# Side-chain changes in a minibinder for a bacterial Knr4/Smi1-like protein

A phenylalanine projecting from a helix was the most distinctive residue of this site on a bacterial Knr4/Smi1-like domain-containing protein. Its aromatic ring lay on a largely acidic surface, against which a 93-residue minibinder was modelled. All structures and binding effects described here were computed, and none is an experimental finding.

Target sequence: MKVSAAEWYEDIMKMCKVMESLGWTYTAEGPASAEKISEFEKETGCQIPDEYKEWLGLTASLTIDDCDFSLFMPEDAGENEKGFRMFAVGSVSAREYFINADSGKMFVYDDLMQETKEFDSLDDMIFDMYARIEMYADEDFGDEWQDAYDEMFPEE

Starting binder sequence: LEELFEILKAIEDGLQKTTDLRALNKAELKVYRQILSFLERYAKGGLSEEEKKELSEKGENILEEFKKIFPNFRIKRYREDGKIKYKLIKLNI

A model of the two together, with the target as the first chain:
Amino acid sequence: MKVSAAEWYEDIMKMCKVMESLGWTYTAEGPASAEKISEFEKETGCQIPDEYKEWLGLTASLTIDDCDFSLFMPEDAGENEKGFRMFAVGSVSAREYFINADSGKMFVYDDLMQETKEFDSLDDMIFDMYARIEMYADEDFGDEWQDAYDEMFPEE
Amino acid sequence: LEELFEILKAIEDGLQKTTDLRALNKAELKVYRQILSFLERYAKGGLSEEEKKELSEKGENILEEFKKIFPNFRIKRYREDGKIKYKLIKLNI
């Protein structure tokens, strides 16, 4: 089952509002401009994957300070040891998320576990990140955050 | 404690390979998040002996919940290159 970028954005924004009411801090910018995306592609000579452009059409930068979560406009991170170029796109905790500029695949590097994982889709990558947001919410608030979520956004 | 880490890490890896994590229900997702939390706390290190005991108890509880919530899985203990390893096996039932 695949969740769209717009559905993920809505779900994360609901979570952000719940967690803000409990004391967390987030920042959400508006959509990335087509001009800014085009400038990045011209400067790098590489194309941002269409799936990630869908996300950028919702927000150019989304951060949650309390769990070191971020998703943002791609940044050129140079070549890795294997010689492929990569763009940084976000993080949560010790996990750094990238786009392989040669293949277009999104992947994570987990610095604590010293592991990499490729994602088949944006949906898979955002799920990976969202599960960690929820994990930190559990750590800070136990069941309280879920109770607050259910009260603020009762079942539809 | 190290053995619990290896078991729970194998469960995480096995779930990622065999299961559509997006399709997990609320109870399954809660167990998954507990596994993630355990793995991260262990990997960060710096645990006192009391903290290791607490984490071990938590890990045993997580493993019991996993077995209850995911009854179609088994954890296989095996030896590879002289080292004890674990892997998650999904039963086709």
């Amino acid at each position: 089952m695949k969740v769209s970028a717009a559905e993920w954005y809505e779900d994360i924004m609901k979570m952000c509002k719940v967690m803000e009411s409990l004391g967390w801090t987030y920042t959400a910018e508006g959509p990335a401009s087509a001009e800014k995306i085009s400038e990045f592609e011209k400067e790098t000579g590489c194309q941002i994957p269409d799936e990630y452009k869908e996300w950028l059409g919702l927000t150019a930068s989304l951060t949650i300070d309390d769990c070191d979560f971020s998703l943002f406009m791609p940044e050129d991170a140079g070549e890795n040891e294997k010689g492929f170029r990569m763009f940084a796109v976000g993080s949560v905790s010790a996990r750094e998320y990238f786009i392989n500029a040669d293949s277009g695949k999104m992947f994570v590097y987990d610095d604590l576990m010293q592991e990499t994982k490729e994602f088949d889709s944006l949906d898979d990558m955002i799920f990976d990140m969202y599960a960690r947001i929820e994990m930190y919410a559990d750590e800070d608030f136990g069941d309280e955050w879920q109770d607050a979520y259910d009260e603020m956004f009762p079942e539809e | 404690l190290e053995e619990l880490f290896e078991i729970l890490k194998a469960i995480e890896d096995g779930l990622q390979k065999t299961t559509d994590l997006r399709a997990l229900n609320k109870a399954e997702l809660k167990v998954y998040r507990q596994i993630l939390s355990f793995l991260e706390r262990y990997a960060k290190g710096g645990l006192s002996e009391e903290e290791k005991k607490e984490l071990s108890e938590k890990g045993e509880n997580i493993l019991e919940e996993f077995k209850k919530i995911f009854p179609n899985f088994r954890i296989k203990r095996y030896r590879e290159d002289g080292k004890i390893k674990y892997k998650l096996i999904k039963l086709n039932i």

That phenylalanine, F127, was contacted by binder L21 and R22, in the loop between the first two helices, and by L29 in the second helix. This helix continued past target M135 and Y136 to the loop bearing L112 and M113, while the binder's first helix met target M113, E115, K117 and R132. Each step changed the baseline, meaning the best design up to that point, and only improvements were carried forward.

## The connecting loop and second helix

If tested, R22T was expected to come out behind the baseline. The binder's arginine had formed salt bridges with target D123 and D124, rested against D123 and F127, and hydrogen-bonded to the backbone of M1. Threonine kept only the F127 contact. Binder D20 also lost its bond to the M1 backbone, and E12 its salt bridge with target R132. A short, neutral side chain was probably a poor match for the aspartates, and arginine was retained.

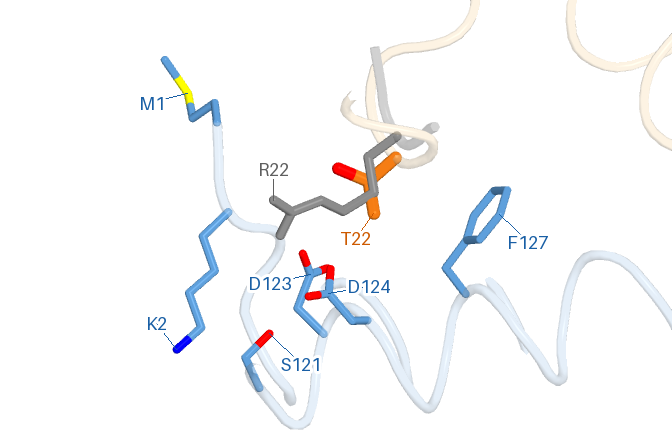
R22T near target M1, D123, D124 and F127, with the old side chain in gray, the new one in orange and target residues in blue. Each close-up shows one of several predicted models, with close polar atoms joined by dashes; the text goes by what most predictions agree on, which may be fewer bonds.

The L29Y + R33A variant showed far poorer predicted binding. In the baseline, L29 had touched target F127, while R33 lay along target E134, M135 and D138 and paired with the acids. The variant could not be placed reliably on the target, so its contacts were unknown. Crowding by the bulkier tyrosine and loss of the arginine's charge were both plausible causes, which this step could not separate.

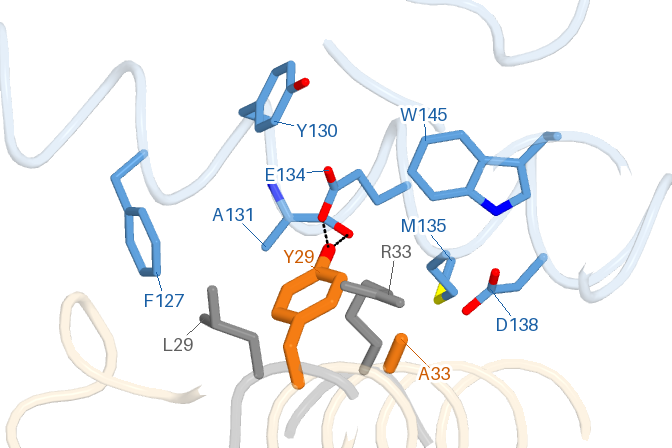
L29Y + R33A, with target residues including F127, A131, E134, M135 and D138.

Next, L29M + K44R was examined, and modelled binding was enhanced. Methionine preserved the contact with target F127 and extended it to A131, as suits a longer, flexible nonpolar chain. Arginine stayed against target L112, as lysine had, and added a hydrogen bond to target S93. Binder E40 also settled against L112. Either change might have supplied the gain, and both entered the baseline.

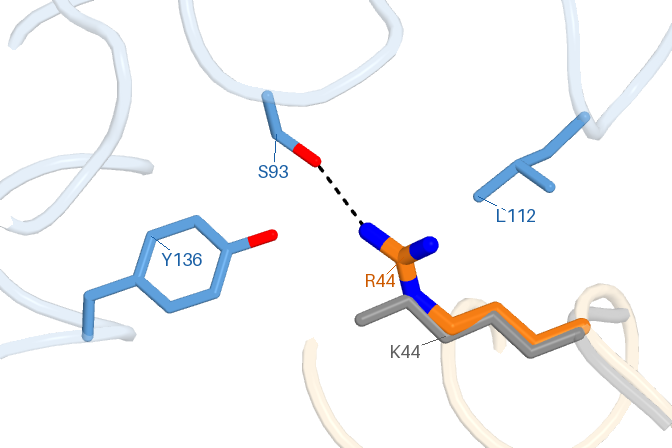
K44R beside target S93, L112 and Y136.

## The strands away from the interface

The reading for Y78F was that it probably made no real difference to predicted affinity. Neither ring at this position in the binder's first strand made a persistent contact with the target. The hydroxyl group appeared dispensable, but removing it brought no benefit, so tyrosine stayed.

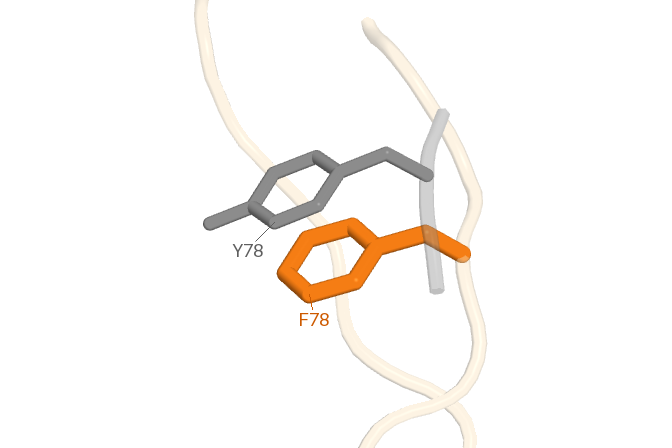
Y78F in the binder, with no target residue near enough to draw.

Next to the baseline, the K87R variant was predicted to bind worse. Both lysine and arginine, in the second strand, lacked a lasting target contact. Elsewhere, binder E40 lost its packing against target Y136, and A43 a contact with L112. An indirect shift was possible, but the contacts did not explain how so conservative a change would cause one.

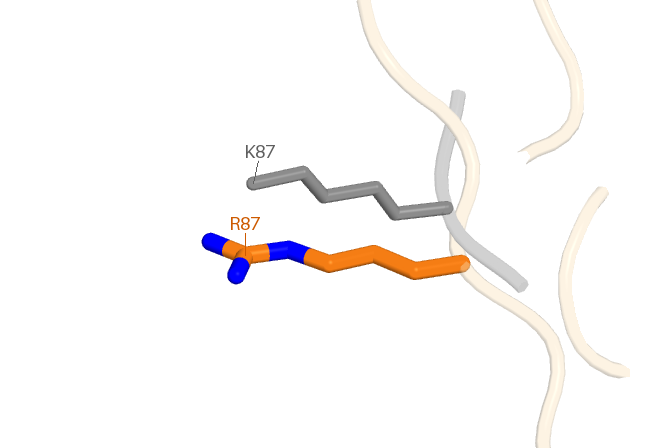
K87R in the binder, with the target too distant to appear.

## The central helical face and its acidic edge

In a test, E12Q would be expected to finish level with the baseline. The glutamate in the binder's first helix had formed a salt bridge with target R132, whereas the neutral glutamine only grazed it. Binder Q16 also lost its hydrogen bond to target K117. Neither interaction seemed to contribute much, as often happens when water competes for polar groups.

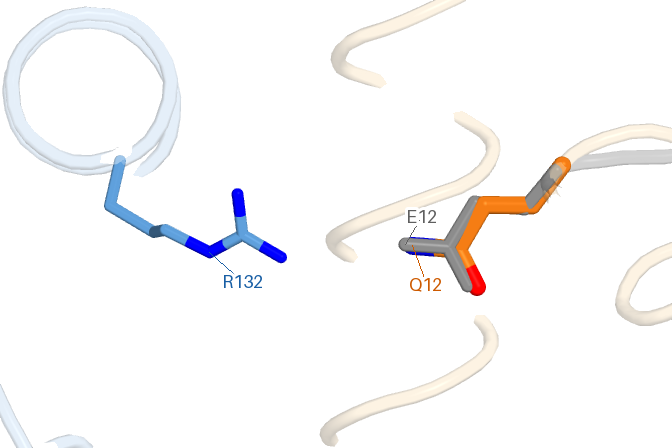
E12Q opposite target R132.

The R33A variant displayed poorer binding in the model. Shortening the side chain removed its packing and salt bridges with target E134 and D138, leaving alanine against M135. Neighbouring binder residues gained contacts, M29 with target E134, K30 with D138 and L36 with A131, while E40 lost its packing on Y136. The new contacts apparently could not replace a long cation between the acids. The loss was smaller than for L29Y + R33A, suggesting that tyrosine had added harm of its own, although the baselines differed.

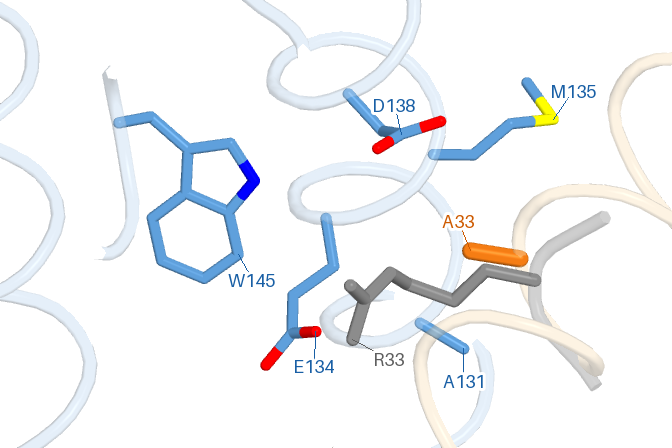
R33A facing target A131, E134, M135, D138 and W145.

When K26L + R33K was examined, computed binding was diminished. Leucine gave up the salt bridge from binder K26 to target D150 and found no stable partner. Lysine at position 33, by contrast, reproduced the arginine's packing and charge pairing with target E134 and D138. This pointed toward the lost charge at position 26, but lysine might also have been a weaker substitute for arginine's broad guanidinium group. Neither change was isolated, and neither was kept.

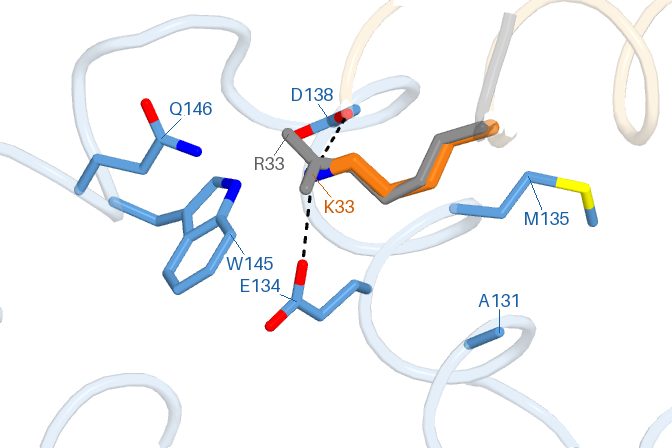
R33K among target residues including E134, M135 and D138.

The assessment of Y32K was a probable loss in predicted affinity. Tyrosine, in the binder's second helix, had only brushed target A131 and R132, and lysine brushed A131 alone. Around it, binder M29 lost contact with target F127, R22 its packing on D123, and E12 its bridge to R132, although S37 gained packing against E139. The ring may therefore have helped to position its neighbours, a role that its light direct contact would conceal.

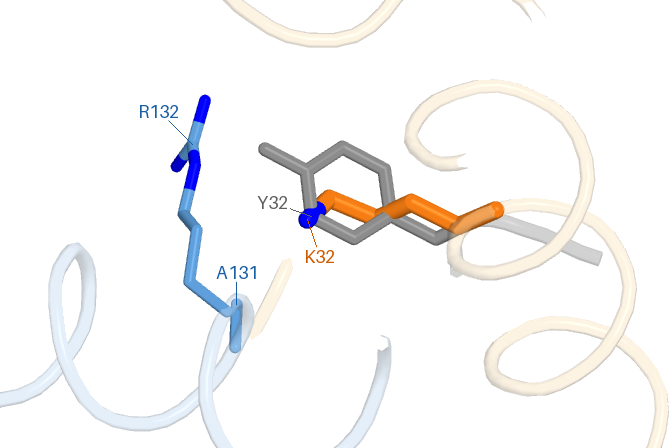
Y32K next to target A131 and R132.

## The binder's C-terminus and first strand

Compared with the baseline, the I93N variant bound better in the model. The binder's terminal residue had no sustained target contact in either form, and the only difference elsewhere was that A43 parted from target L112. A polar side chain may suit a chain end better than a hydrophobic one, but the contacts did not account for the gain. I93N joined L29M + K44R in the baseline.

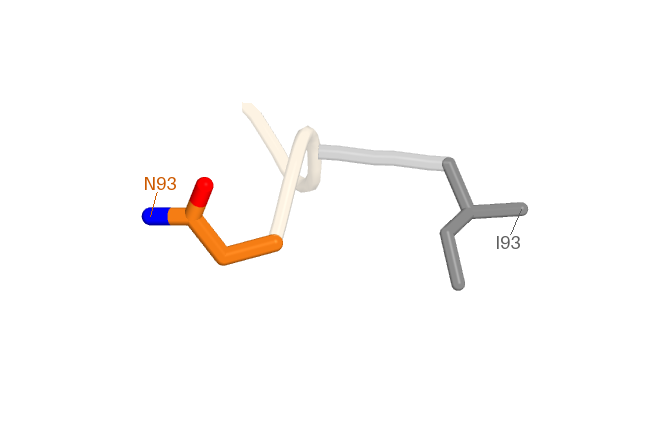
I93N, with the old binder laid onto the new pose and no target residue within drawing range.

If tested, R77E was expected to come out even with the baseline. Neither residue at this first-strand position engaged the target consistently. Reversing a charge seemed to matter little away from the interface, even with so acidic a target, and arginine remained.

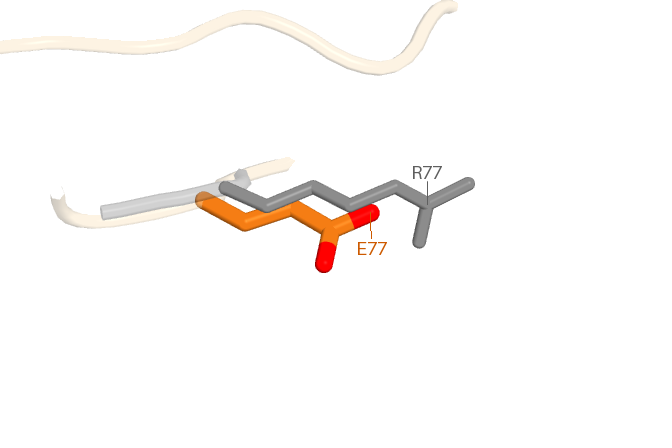
R77E in the binder, with no target residue close enough to show.

## The charged margins and connecting loop

The K26R variant showed essentially unchanged predicted binding. Arginine made the same salt bridge with target D150 that the binder's lysine had made. This edge of the site appeared to accept either cation, and lysine was kept.

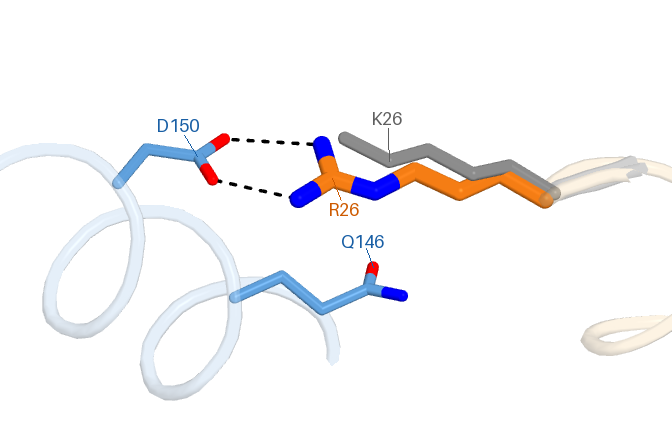
K26R near target Q146 and D150.

The next step examined Q16D, which left modelled binding largely unaffected. In the binder's first helix, a hydrogen bond to target K117 became a salt bridge. Binder R22, R33 and S37 gained packing against target D124, M135 and E139, respectively, while E12 lost its bridge to R132. These shifts may have cancelled, or the charge pair may have been worth no more than the neutral bond. The change was not adopted.

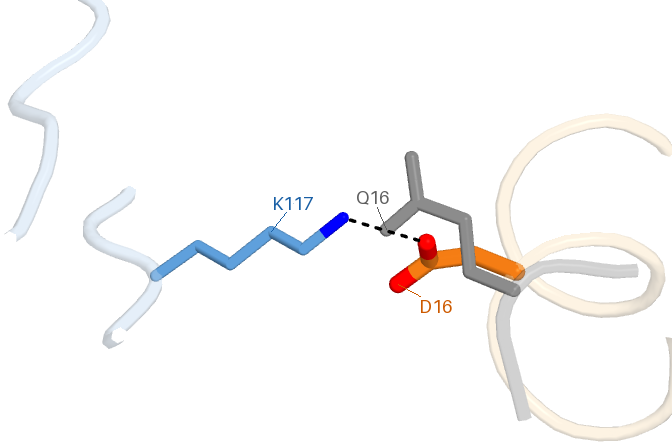
Q16D opposite target K117.

For R22K, the reading was a probable gain in computed affinity. Lysine preserved the salt bridges with target D123 and D124 and the packing against D123 and F127. It also lay against target M1 and hydrogen-bonded to its backbone, a bond that arginine had made in the starting design but lacked in this baseline. Further along the binder, Y32 met target F127, L39 met M113 and A43 regained L112. Taken with R22T, this suggested that the position needed reach and positive charge, and that the compact ammonium group fitted better than guanidinium. R22K was carried forward.

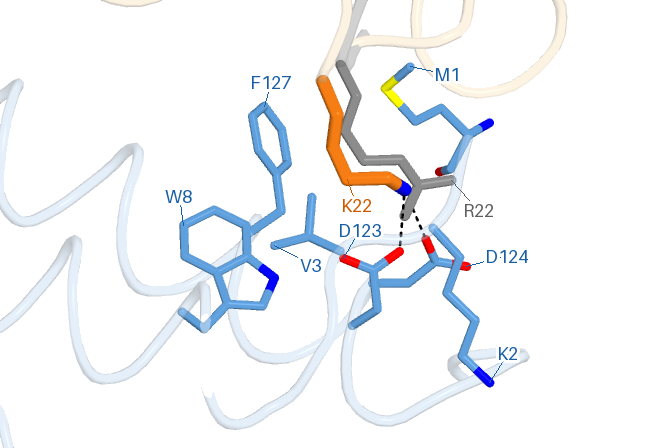
R22K surrounded by target residues including M1, W8, D123, D124 and F127.

## Along the paired helices

Set beside the baseline, the S37N variant was predicted to bind about equally well. Serine in the binder's second helix had touched target M135 and hydrogen-bonded to E139, and asparagine kept only the M135 contact. The hydrogen bond thus appeared to add little, and serine stayed.

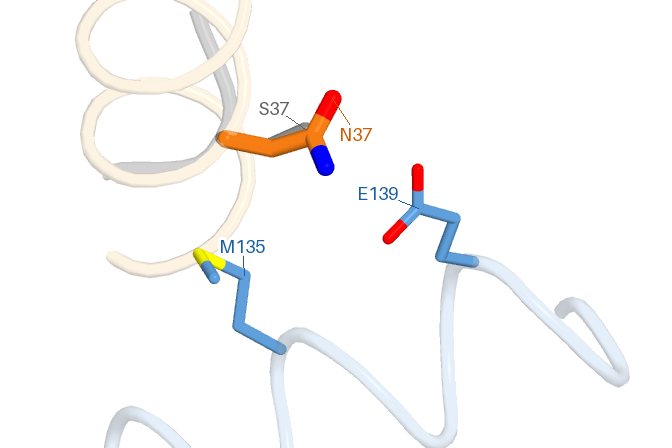
S37N beside target M135 and E139.

Under test, K9R + Y32E would be expected to fall far behind the baseline. Binder position 9 traded its salt bridge with target E115 for packing against M113, and glutamate at position 32 lost the tyrosine's contact with F127. Binder D13 now lay close to the similarly charged target E115. In addition, binder D20 lost its bond to the M1 backbone, K22 its packing on D123, and M29 its contact with A131. Replacing the ring with an acid near an acidic surface was a plausible cause, given that Y32K had also fared poorly, but the share due to K9R could not be determined.

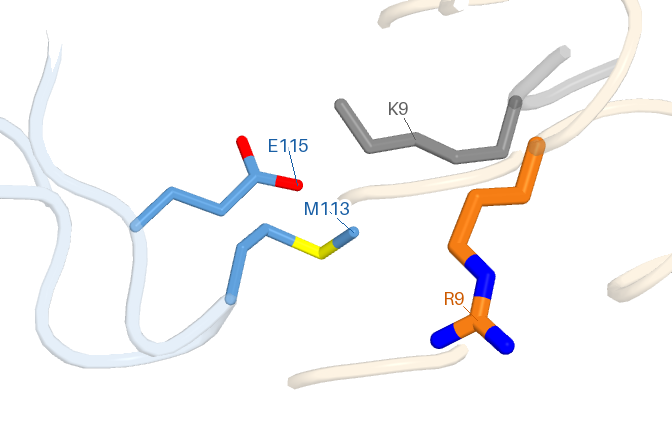
K9R near target M113 and E115.

The Q16D variant, made this time on the baseline containing K22, again showed about the same modelled binding. The hydrogen bond and packing with target K117 gave way to a salt bridge, while binder K22 lost its bond to the M1 backbone and L39 parted from target M113. Agreement across the two backgrounds suggested that a charged partner for K117 offered no net advantage.

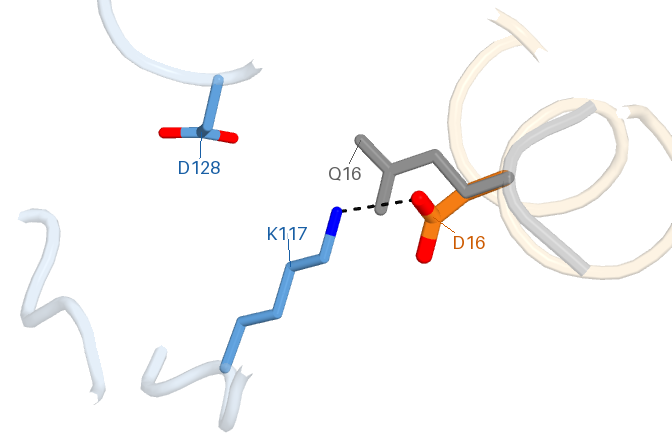
Q16D with target K117 and D128.

On examination, E12M left predicted binding practically unaffected. In this baseline the binder's glutamate only skimmed target R132, and methionine found no regular contact. Binder L36 gained packing against target A131, while Q16 lost its hydrogen bond to K117. As with E12Q, position 12 seemed to bear little of the interface, and the change was left out.

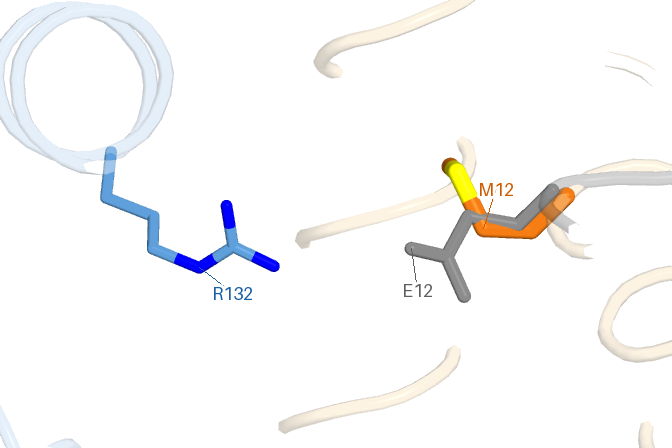
E12M near target R132.

## What the target favored

The best design carried R22K + L29M + K44R + I93N. It was predicted to bind far better than the starting design, and its interface was modelled with confidence.

Final binder sequence: LEELFEILKAIEDGLQKTTDLKALNKAEMKVYRQILSFLERYARGGLSEEEKKELSEKGENILEEFKKIFPNFRIKRYREDGKIKYKLIKLNN

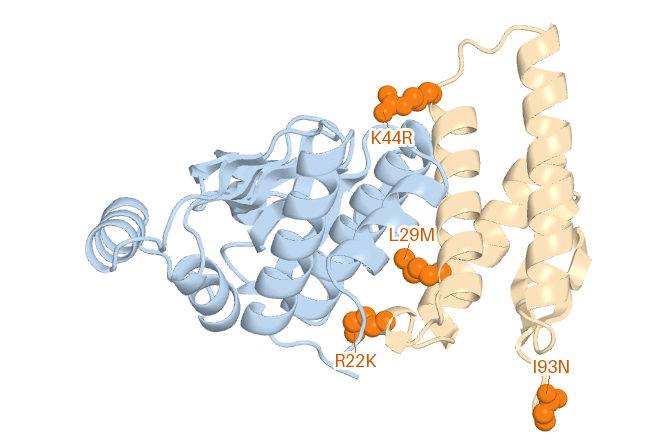
The whole final complex, with the target in pale blue, the binder in pale orange and side chains that differ from the start as orange spheres.

The predictions favored a binder that covered the target's nonpolar residues and met its acids with long, positive side chains. Target F127 was enclosed by binder L21, K22, M29 and Y32. Lysine was the preferred residue of those tried at position 22, facing target D123 and D124. Arginine served at position 33, facing E134 and D138, and either cation served at position 26, facing D150. Methionine at 29 and arginine at 44 were favored as a pair. Binder F5, L36, L39 and A43 supplied further nonpolar contact with target L112, M113 and M135, although these positions were never varied.

The predictions argued against short, neutral residues at binder positions 22 and 33, and against exchanging the ring at 32 for a charged side chain. Tyrosine at 29, leucine at 26, lysine at 33 and arginine at 9 remained suspect, having appeared only in unfavorable pairs. The changes tried at 12, 16, 37, 77 and 78 made little difference. Away from the interface, the models preferred lysine at binder position 87 and asparagine at 93, for reasons that the contacts did not reveal.